Reshaping a minibinder for ribosomal protein bS20

The surface the binder covers is a stretch of helices and loops, rich in basic and polar side chains, on bacterial small ribosomal subunit protein bS20. Every structure here is computed rather than measured, and each effect on binding reflects a model's judgement of the predicted interface.

Target sequence: MAHSKQAKKRVRQNEEHRLHNKSLRSSMKTAIRKVNEAIKASDAEAAKAALPLAMKRIDKCAKTNIVHPNNAARKKSKLAKSVSRLGD

Starting binder, 79 residues: DEERFDYLAFRLYVLRQRIAAMPLSPAVRRRLRRLIDYVAMRLDEYDDAPSDETFERIKAALDRIARILREEEERQARQ

Predicted starting complex, target first:
């Protein structure tokens, strides 16, 4: 428990930041899931349509340090390959 | 596992804030940056494929970062 006004303000700001980052991460996961669901349904049009938003959300999480840039690159590469192979 | 991920991610966030606020030598900053990168990469792996082993490895690395910062704070207080 914080004992001063400044400490209580810091605790609140940290919690707000945690919740915001959780929301960004959730949005990224949802966008990725929509691409993967389209792939499982063998729906190439839906997969291609969903891919740009997923890429944008992954980049947002990398910009905000939610996802390490190397892991973001891996996530994007995996999705692009999966969508490309669906066309095969 | 959402709760465990949130716990680890929050610890990492707080430690990053402490590192940014503290006057640290370049050598200490490089050491901490390597550990931060390790944690960040393993945390994303945990998010994709949770396991107790990965959780404990991340926790141990976070504990090590906290220990390095505590030792540095104590050393600076003695100076």
């Amino acid at each position: 428990m914080a004992h001063s006004k400044q400490a209580k303000k810091r605790v609140r700001q940290n919690e707000e930041h945690r919740l915001h980052n959780k929301s960004l991460r959730s949005s990224m996961k949802t966008a990725i899931r929509k691409v993967n669901e389209a792939i499982k349904a063998s729906d190439a049009e839906a997969a291609k349509a969903a891919l740009p938003l997923a890429m944008k959300r992954i980049d947002k999480c990398a910009k905000t340090n939610i996802v390490h840039p190397n892991n973001a690159a891996r996530k994007k590469s995996k999705l692009a390959k999966s969508v490309s192979r669906l066309g095969d | 596992d959402e709760e465990r991920f949130d716990y680890l991610a929050f610890r990492l966030y707080v430690l990053r804030q402490r590192i940014a606020a503290m006057p640290l030598s370049p050598a200490v900053r490089r050491r901490l940056r390597r550990l931060i990168d390790y944690v960040a990469m393993r945390l994303d792996e945990y998010d994709d494929a949770p396991s107790d082993e990965t959780f404990e490895r991340i926790k141990a690395a976070l504990d090590r970062i906290a220990r390095i910062l505590r030792e540095e704070e104590e050393r600076q207080a003695r100076q």

Each trial makes replacements in the binder and is compared with the incumbent, the best design so far. Initially that is the starting design, which the model cannot place reliably on the target.

Q: Trial 1 makes F10D in the binder's first helix and D44N in its second. Neither old residue has defined contacts. What happens?

A: The pair is disfavored by the calculation, and the starting design stays. The variant also lacks a reliable pose, so contacts offer no explanation.

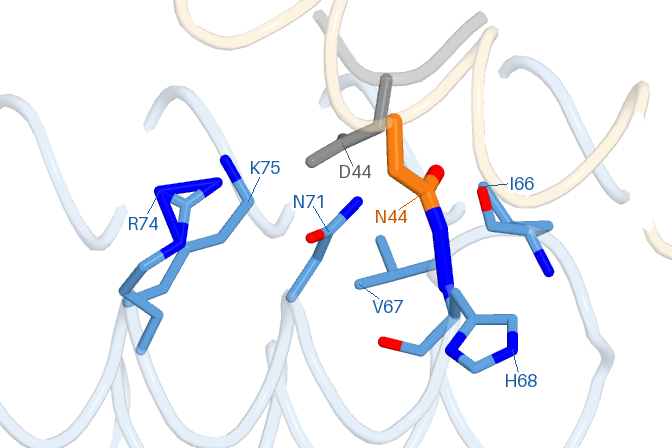
D44N near target H68, N71, R74 and K75, with the old side chain gray, the new one orange and target residues blue. These views use one predicted model apiece and draw its polar contacts as dashes; the description keeps to bonds found in a majority of the models.

Q: Trial 2 makes F5V and F10Q, replacing two first-helix phenylalanines that have no defined contacts. How does it fare?

A: Predicted affinity rises, and this becomes the incumbent. A pose emerges in which V5 rests against target R25, while Q10 lies along target R18 and hydrogen-bonds to the backbone of target N14. Smaller or more polar side chains may suit this surface better than aromatic rings, though neither replacement is tested alone.

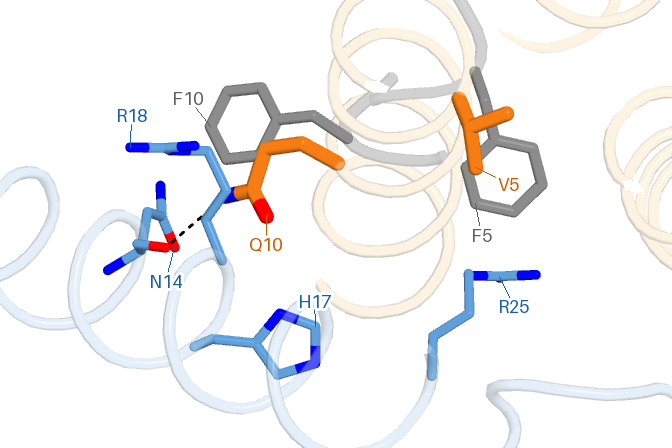
F10Q and F5V with target N14, H17, R18 and R25.

Q: Trial 3 makes E45D, shortening a second-helix acid that has no lasting target contact. Does it matter?

A: The modelled interaction gets stronger, and D45 is kept. It forms a salt bridge with target R74, and binder M41 gains contact with target N71. The charge is unchanged, so the shorter side chain probably positions its carboxylate better.

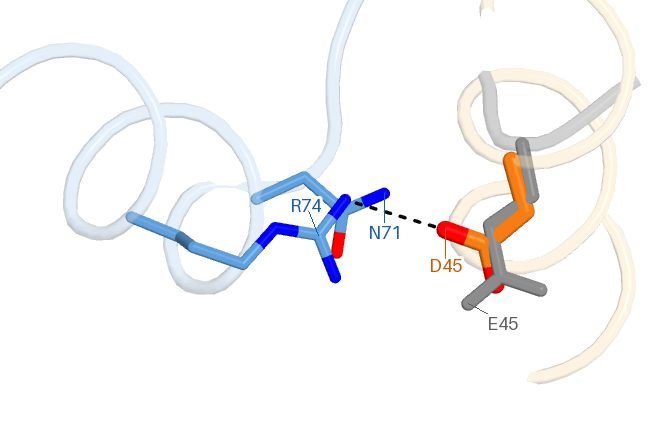
E45D with target N71 and R74.

Q: Trial 4 makes A40S and M41E. Both old residues lean on target H68, and M41 also meets target N71, adding a hydrogen bond involving the backbone. What follows?

A: The pair is predicted to weaken binding and is dropped. S40 still meets H68, and binder D6 gains contact with target K22, but E41 only grazes target H68, N70 and N71. Losing methionine's close fit may be the cost.

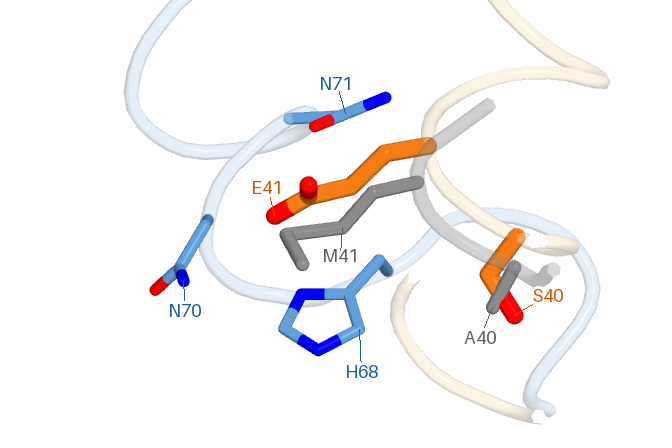
M41E and A40S with target H68, N70 and N71.

Q: Trial 5 combines M41E, at the position facing target H68 and N71, with S25P, at a loop serine with no steady contact. What is the result?

A: Predicted affinity falls, so the incumbent stands. P25 stays clear of the target. E41 keeps the H68 contact and the backbone bond to N71, and hydrogen-bonds to target N70, but its snug fit against N71 is gone. The new bond may not repay that loss.

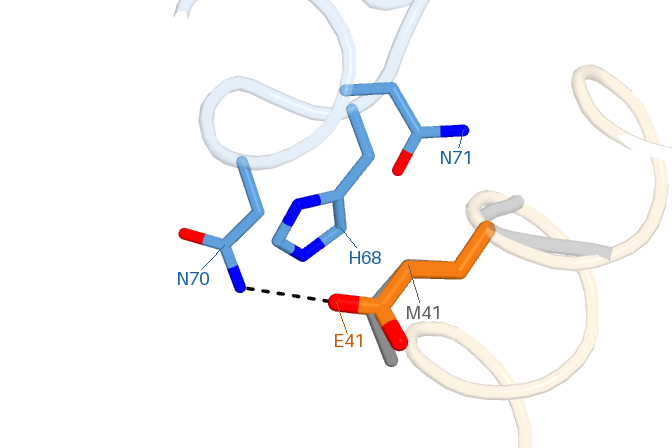
M41E with target H68, N70 and N71.

Q: Trial 6 makes D37H and D47Q in the second helix. D37 sits against target H68, and D47 forms a salt bridge with target K29. What does the model say?

A: The variant is much less likely to bind, by the model, and is discarded. It has no dependable pose. Removing two negative charges plausibly reduces attraction to this basic surface, but their separate effects are unknown.

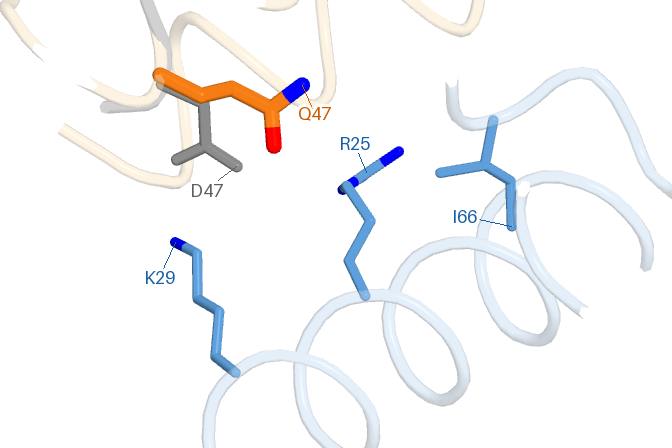
D47Q with target R25, K29 and I66.

Q: Trial 7 makes A40S alone, where alanine touches target H68. What does a hydroxyl do here?

A: Predicted affinity is essentially unchanged, and the incumbent stays. Serine touches H68 as alanine does, so either small residue seems to fit. This points to M41E as the likelier liability in trial 4.

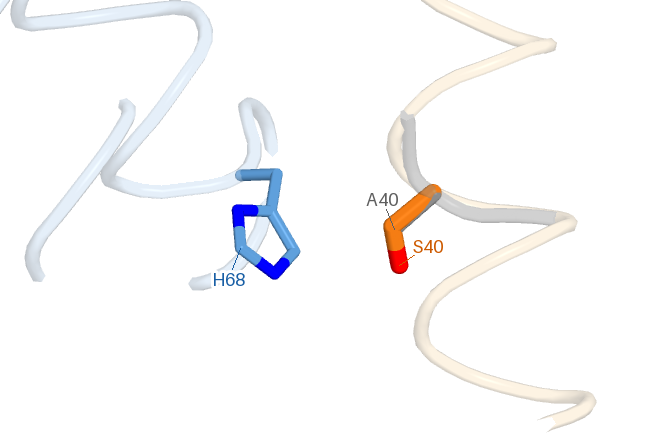
A40S with target H68.

Q: Trial 8 makes E2Y, V5A and D6N in the first helix. E2 brushes target K29, V5 rests on target R25, and D6 forms a salt bridge with target R18. How do they fare?

A: The calculation strongly disfavors the set, which is dropped. The model can no longer place the binder. Neutralizing two acids while trimming the valine probably loosens this helix's hold.

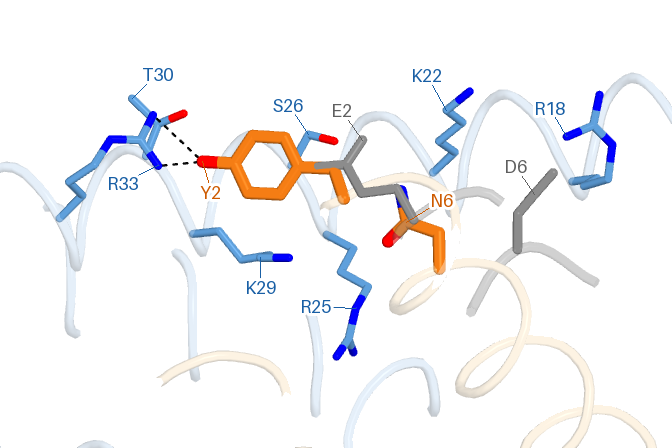
D6N and E2Y with target residues including R18, K22, R25 and K29.

Q: Trial 9 makes D6Y, R16E and A40V. The old residues meet target R18, N65 and H68, respectively. What happens?

A: The modelled interaction gets far weaker, with no reliable pose, and the incumbent remains. Tyrosine cannot form D6's salt bridge, and branched valine may crowd H68, but no single cause is isolated.

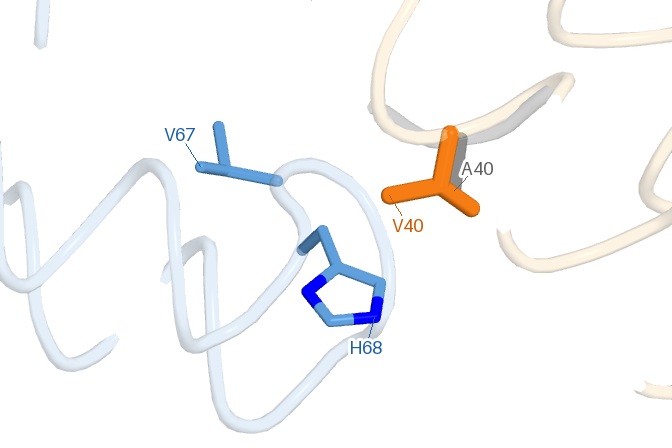
A40V, laid onto the earlier design's pose, with target V67 and H68.

Q: Trial 10 makes A9Q, M41K and D44G. A9 skims target R25, and M41 contacts target H68 and N71. D44 hydrogen-bonds to N71 and forms a salt bridge with target K75. What is the net effect?

A: Predicted affinity falls, and none is kept. Q9 hydrogen-bonds to R25 and the backbone of target I66, but K41 retains only H68, G44 hardly reaches N71, and binder D47 no longer lies against target K29. The losses apparently outweigh the gains, and lysine may be unwelcome near target R74 and K75.

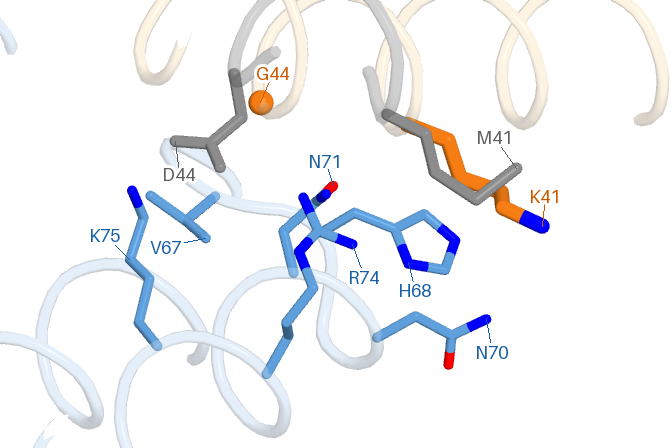
M41K and D44G with target H68, N70, N71, R74 and K75.

Q: Trial 11 makes D6E, D37T and A40R. D6 pairs with target R18, while D37 and A40 touch target H68. What is predicted?

A: The set is predicted to weaken binding sharply and is rejected. No trustworthy pose remains. Losing an acid and adding a bulky cation beside H68 could be responsible, as could lengthening the side chain at position 6.

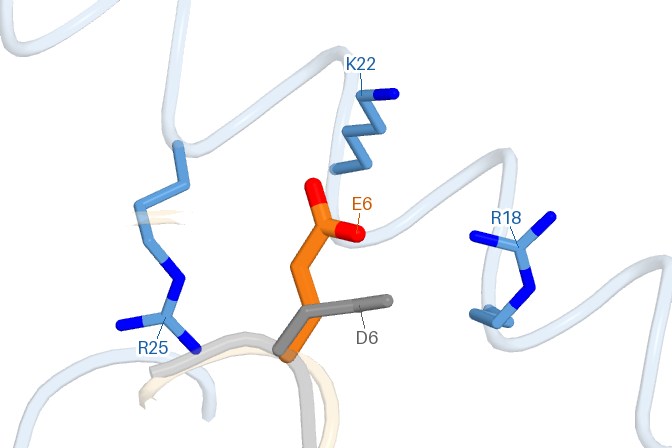
D6E with target R18, K22 and R25.

Q: Trial 12 makes M41E by itself, replacing the methionine against target H68 and N71. How does it compare?

A: The variant is less likely to bind, by the model, so methionine stays. As in trial 5, E41 hydrogen-bonds to target N70 but loses the close fit against N71. In this background, with binder D44 and D45 nearby, another acid may also crowd like charges together.

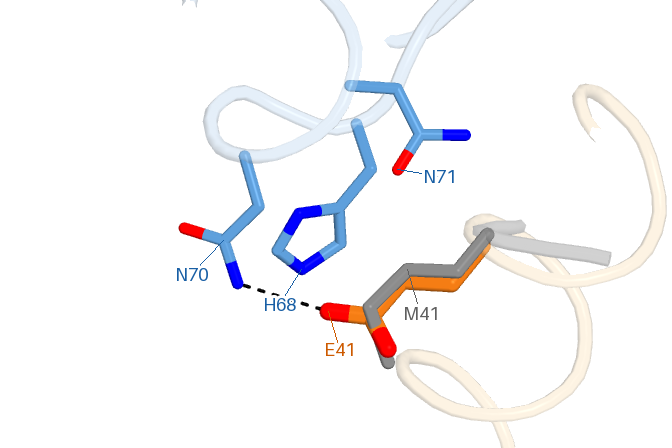
M41E with target H68, N70 and N71.

Q: Trial 13 makes D6E, M41K and D44G. D6 pairs with target R18, M41 meets target H68 and N71, and D44 engages N71 and target K75. What results?

A: Predicted affinity falls steeply, the pose becomes uncertain, and the incumbent holds. Trial 10 shares M41K and D44G yet keeps a pose, suggesting that D6E hurts, that A9Q compensates there, or both.

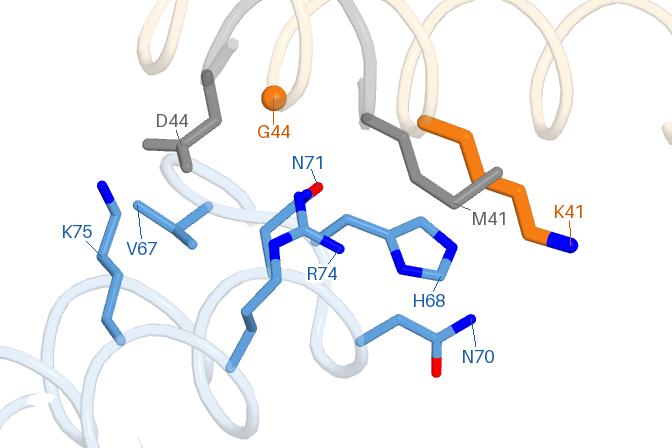
D44G and M41K with target H68, N70, N71, R74 and K75.

Q: Trial 14 makes E2K, A9V and Q10L. E2 and A9 lightly touch target K29 and R25, respectively, while Q10 meets target R18 and bonds to the backbone of target N14. What follows?

A: The set is heavily disfavored by the calculation and dropped, with no settled pose. Lysine may repel K29, and leucine cannot supply glutamine's side-chain hydrogen bond.

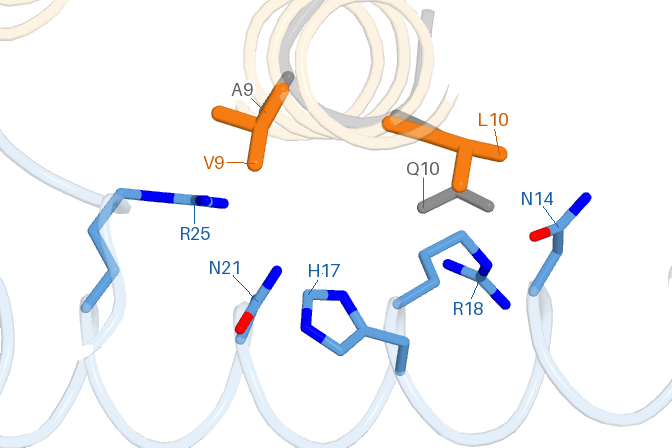
Q10L and A9V with target N14, H17, R18, N21 and R25.

Q: Trial 15 makes Q10D, S25P and D44G. Q10 engages target N14 and R18, S25 has no steady partner, and D44 engages target N71 and K75. What happens?

A: The modelled interaction gets weaker, and the incumbent stays. D10 touches R18 but loses the N14 bond, binder D6 switches from R18 to target K22, and G44 gives up the K75 salt bridge. Aspartate at position 10 may fall short because it cannot donate glutamine's hydrogen bond, though this is not isolated.

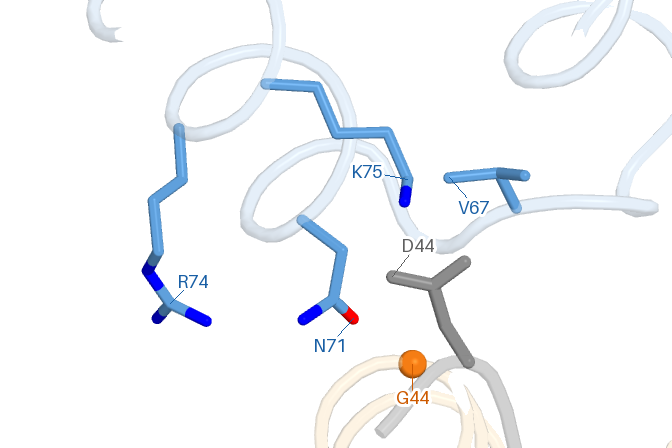
D44G with target V67, N71, R74 and K75.

Q: Trial 16 makes A40S, M41E and D44G. A40 and M41 touch target H68, M41 and D44 contact target N71, and D44 pairs with target K75. How does the combination fare?

A: It is predicted to strengthen binding and becomes the incumbent. S40 keeps H68, and G44 only grazes N71. E41 contacts H68, hydrogen-bonds to target N70 and forms a salt bridge with target R74. Binder D37 and D45 gain hydrogen bonds to H68 and N71, respectively. Only D44G separates this from trial 4, so removing that aspartate probably relieves crowding or repulsion and lets E41 reach R74.

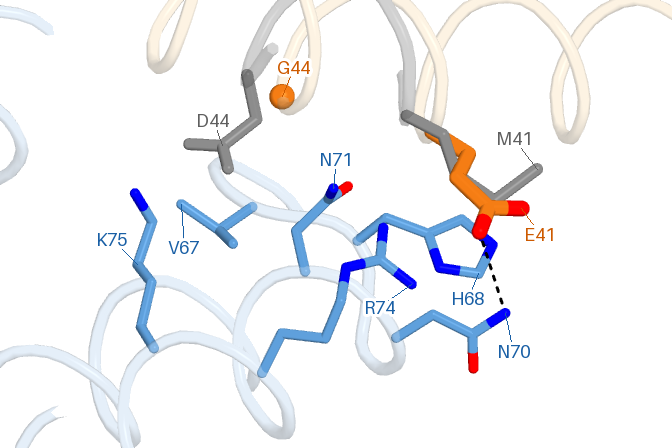
M41E and D44G with target H68, N70, N71, R74 and K75.

Q: Trial 17 makes V14I, I36V and Y46F. V14, in the first helix, just reaches target N14, while I36 and Y46, in the second, have no lasting target contact. What is the effect?

A: Predicted affinity rises, and all three are kept. I14 now nestles against N14, plausibly because its extra carbon fills a gap. V36 and F46 remain off the interface, so contacts cannot explain any contribution from them.

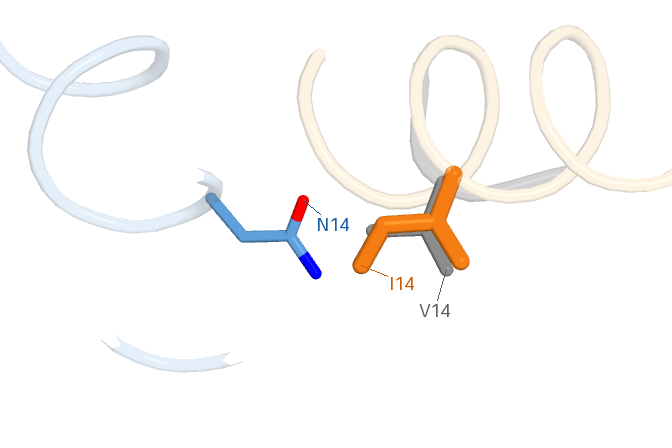
V14I with target N14.

The design from trial 17 is the overall best, with a confidently modelled interface and far stronger predicted binding than the start. It carries F5V, F10Q, V14I, I36V, A40S, M41E, D44G, E45D and Y46F.

Final binder: DEERVDYLAQRLYILRQRIAAMPLSPAVRRRLRRLVDYVSERLGDFDDAPSDETFERIKAALDRIARILREEEERQARQ

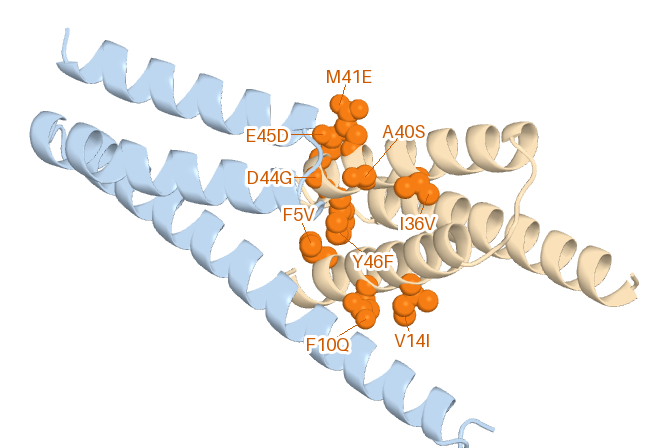
The final complex, with the target pale blue, the binder pale orange and side chains that differ from the start as orange spheres.

The predictions favor well-placed acids facing this target's basic residues: binder E2 and D47 with target K29, D6 with R18, E41 and D45 with R74, and D48 with K75. Geometry matters too, since aspartate is preferred to glutamate at binder position 45.

Along the first helix, the favored design has compact V5 against target R25, a hydrogen-bonding Q10 and nonpolar I14 at target N14, aromatic Y13 against target H17, and long R16 against target N65. Beside target H68, it has hydrogen-bonding D37 and a small residue, alanine or serine, at position 40.

The calculations argue against pairing E41 with D44, and favor that glutamate only in designs with G44. They also disfavor every variant that replaces D6, D37 or D47, or adds lysine or arginine at position 2, 40 or 41, although those replacements always come with others.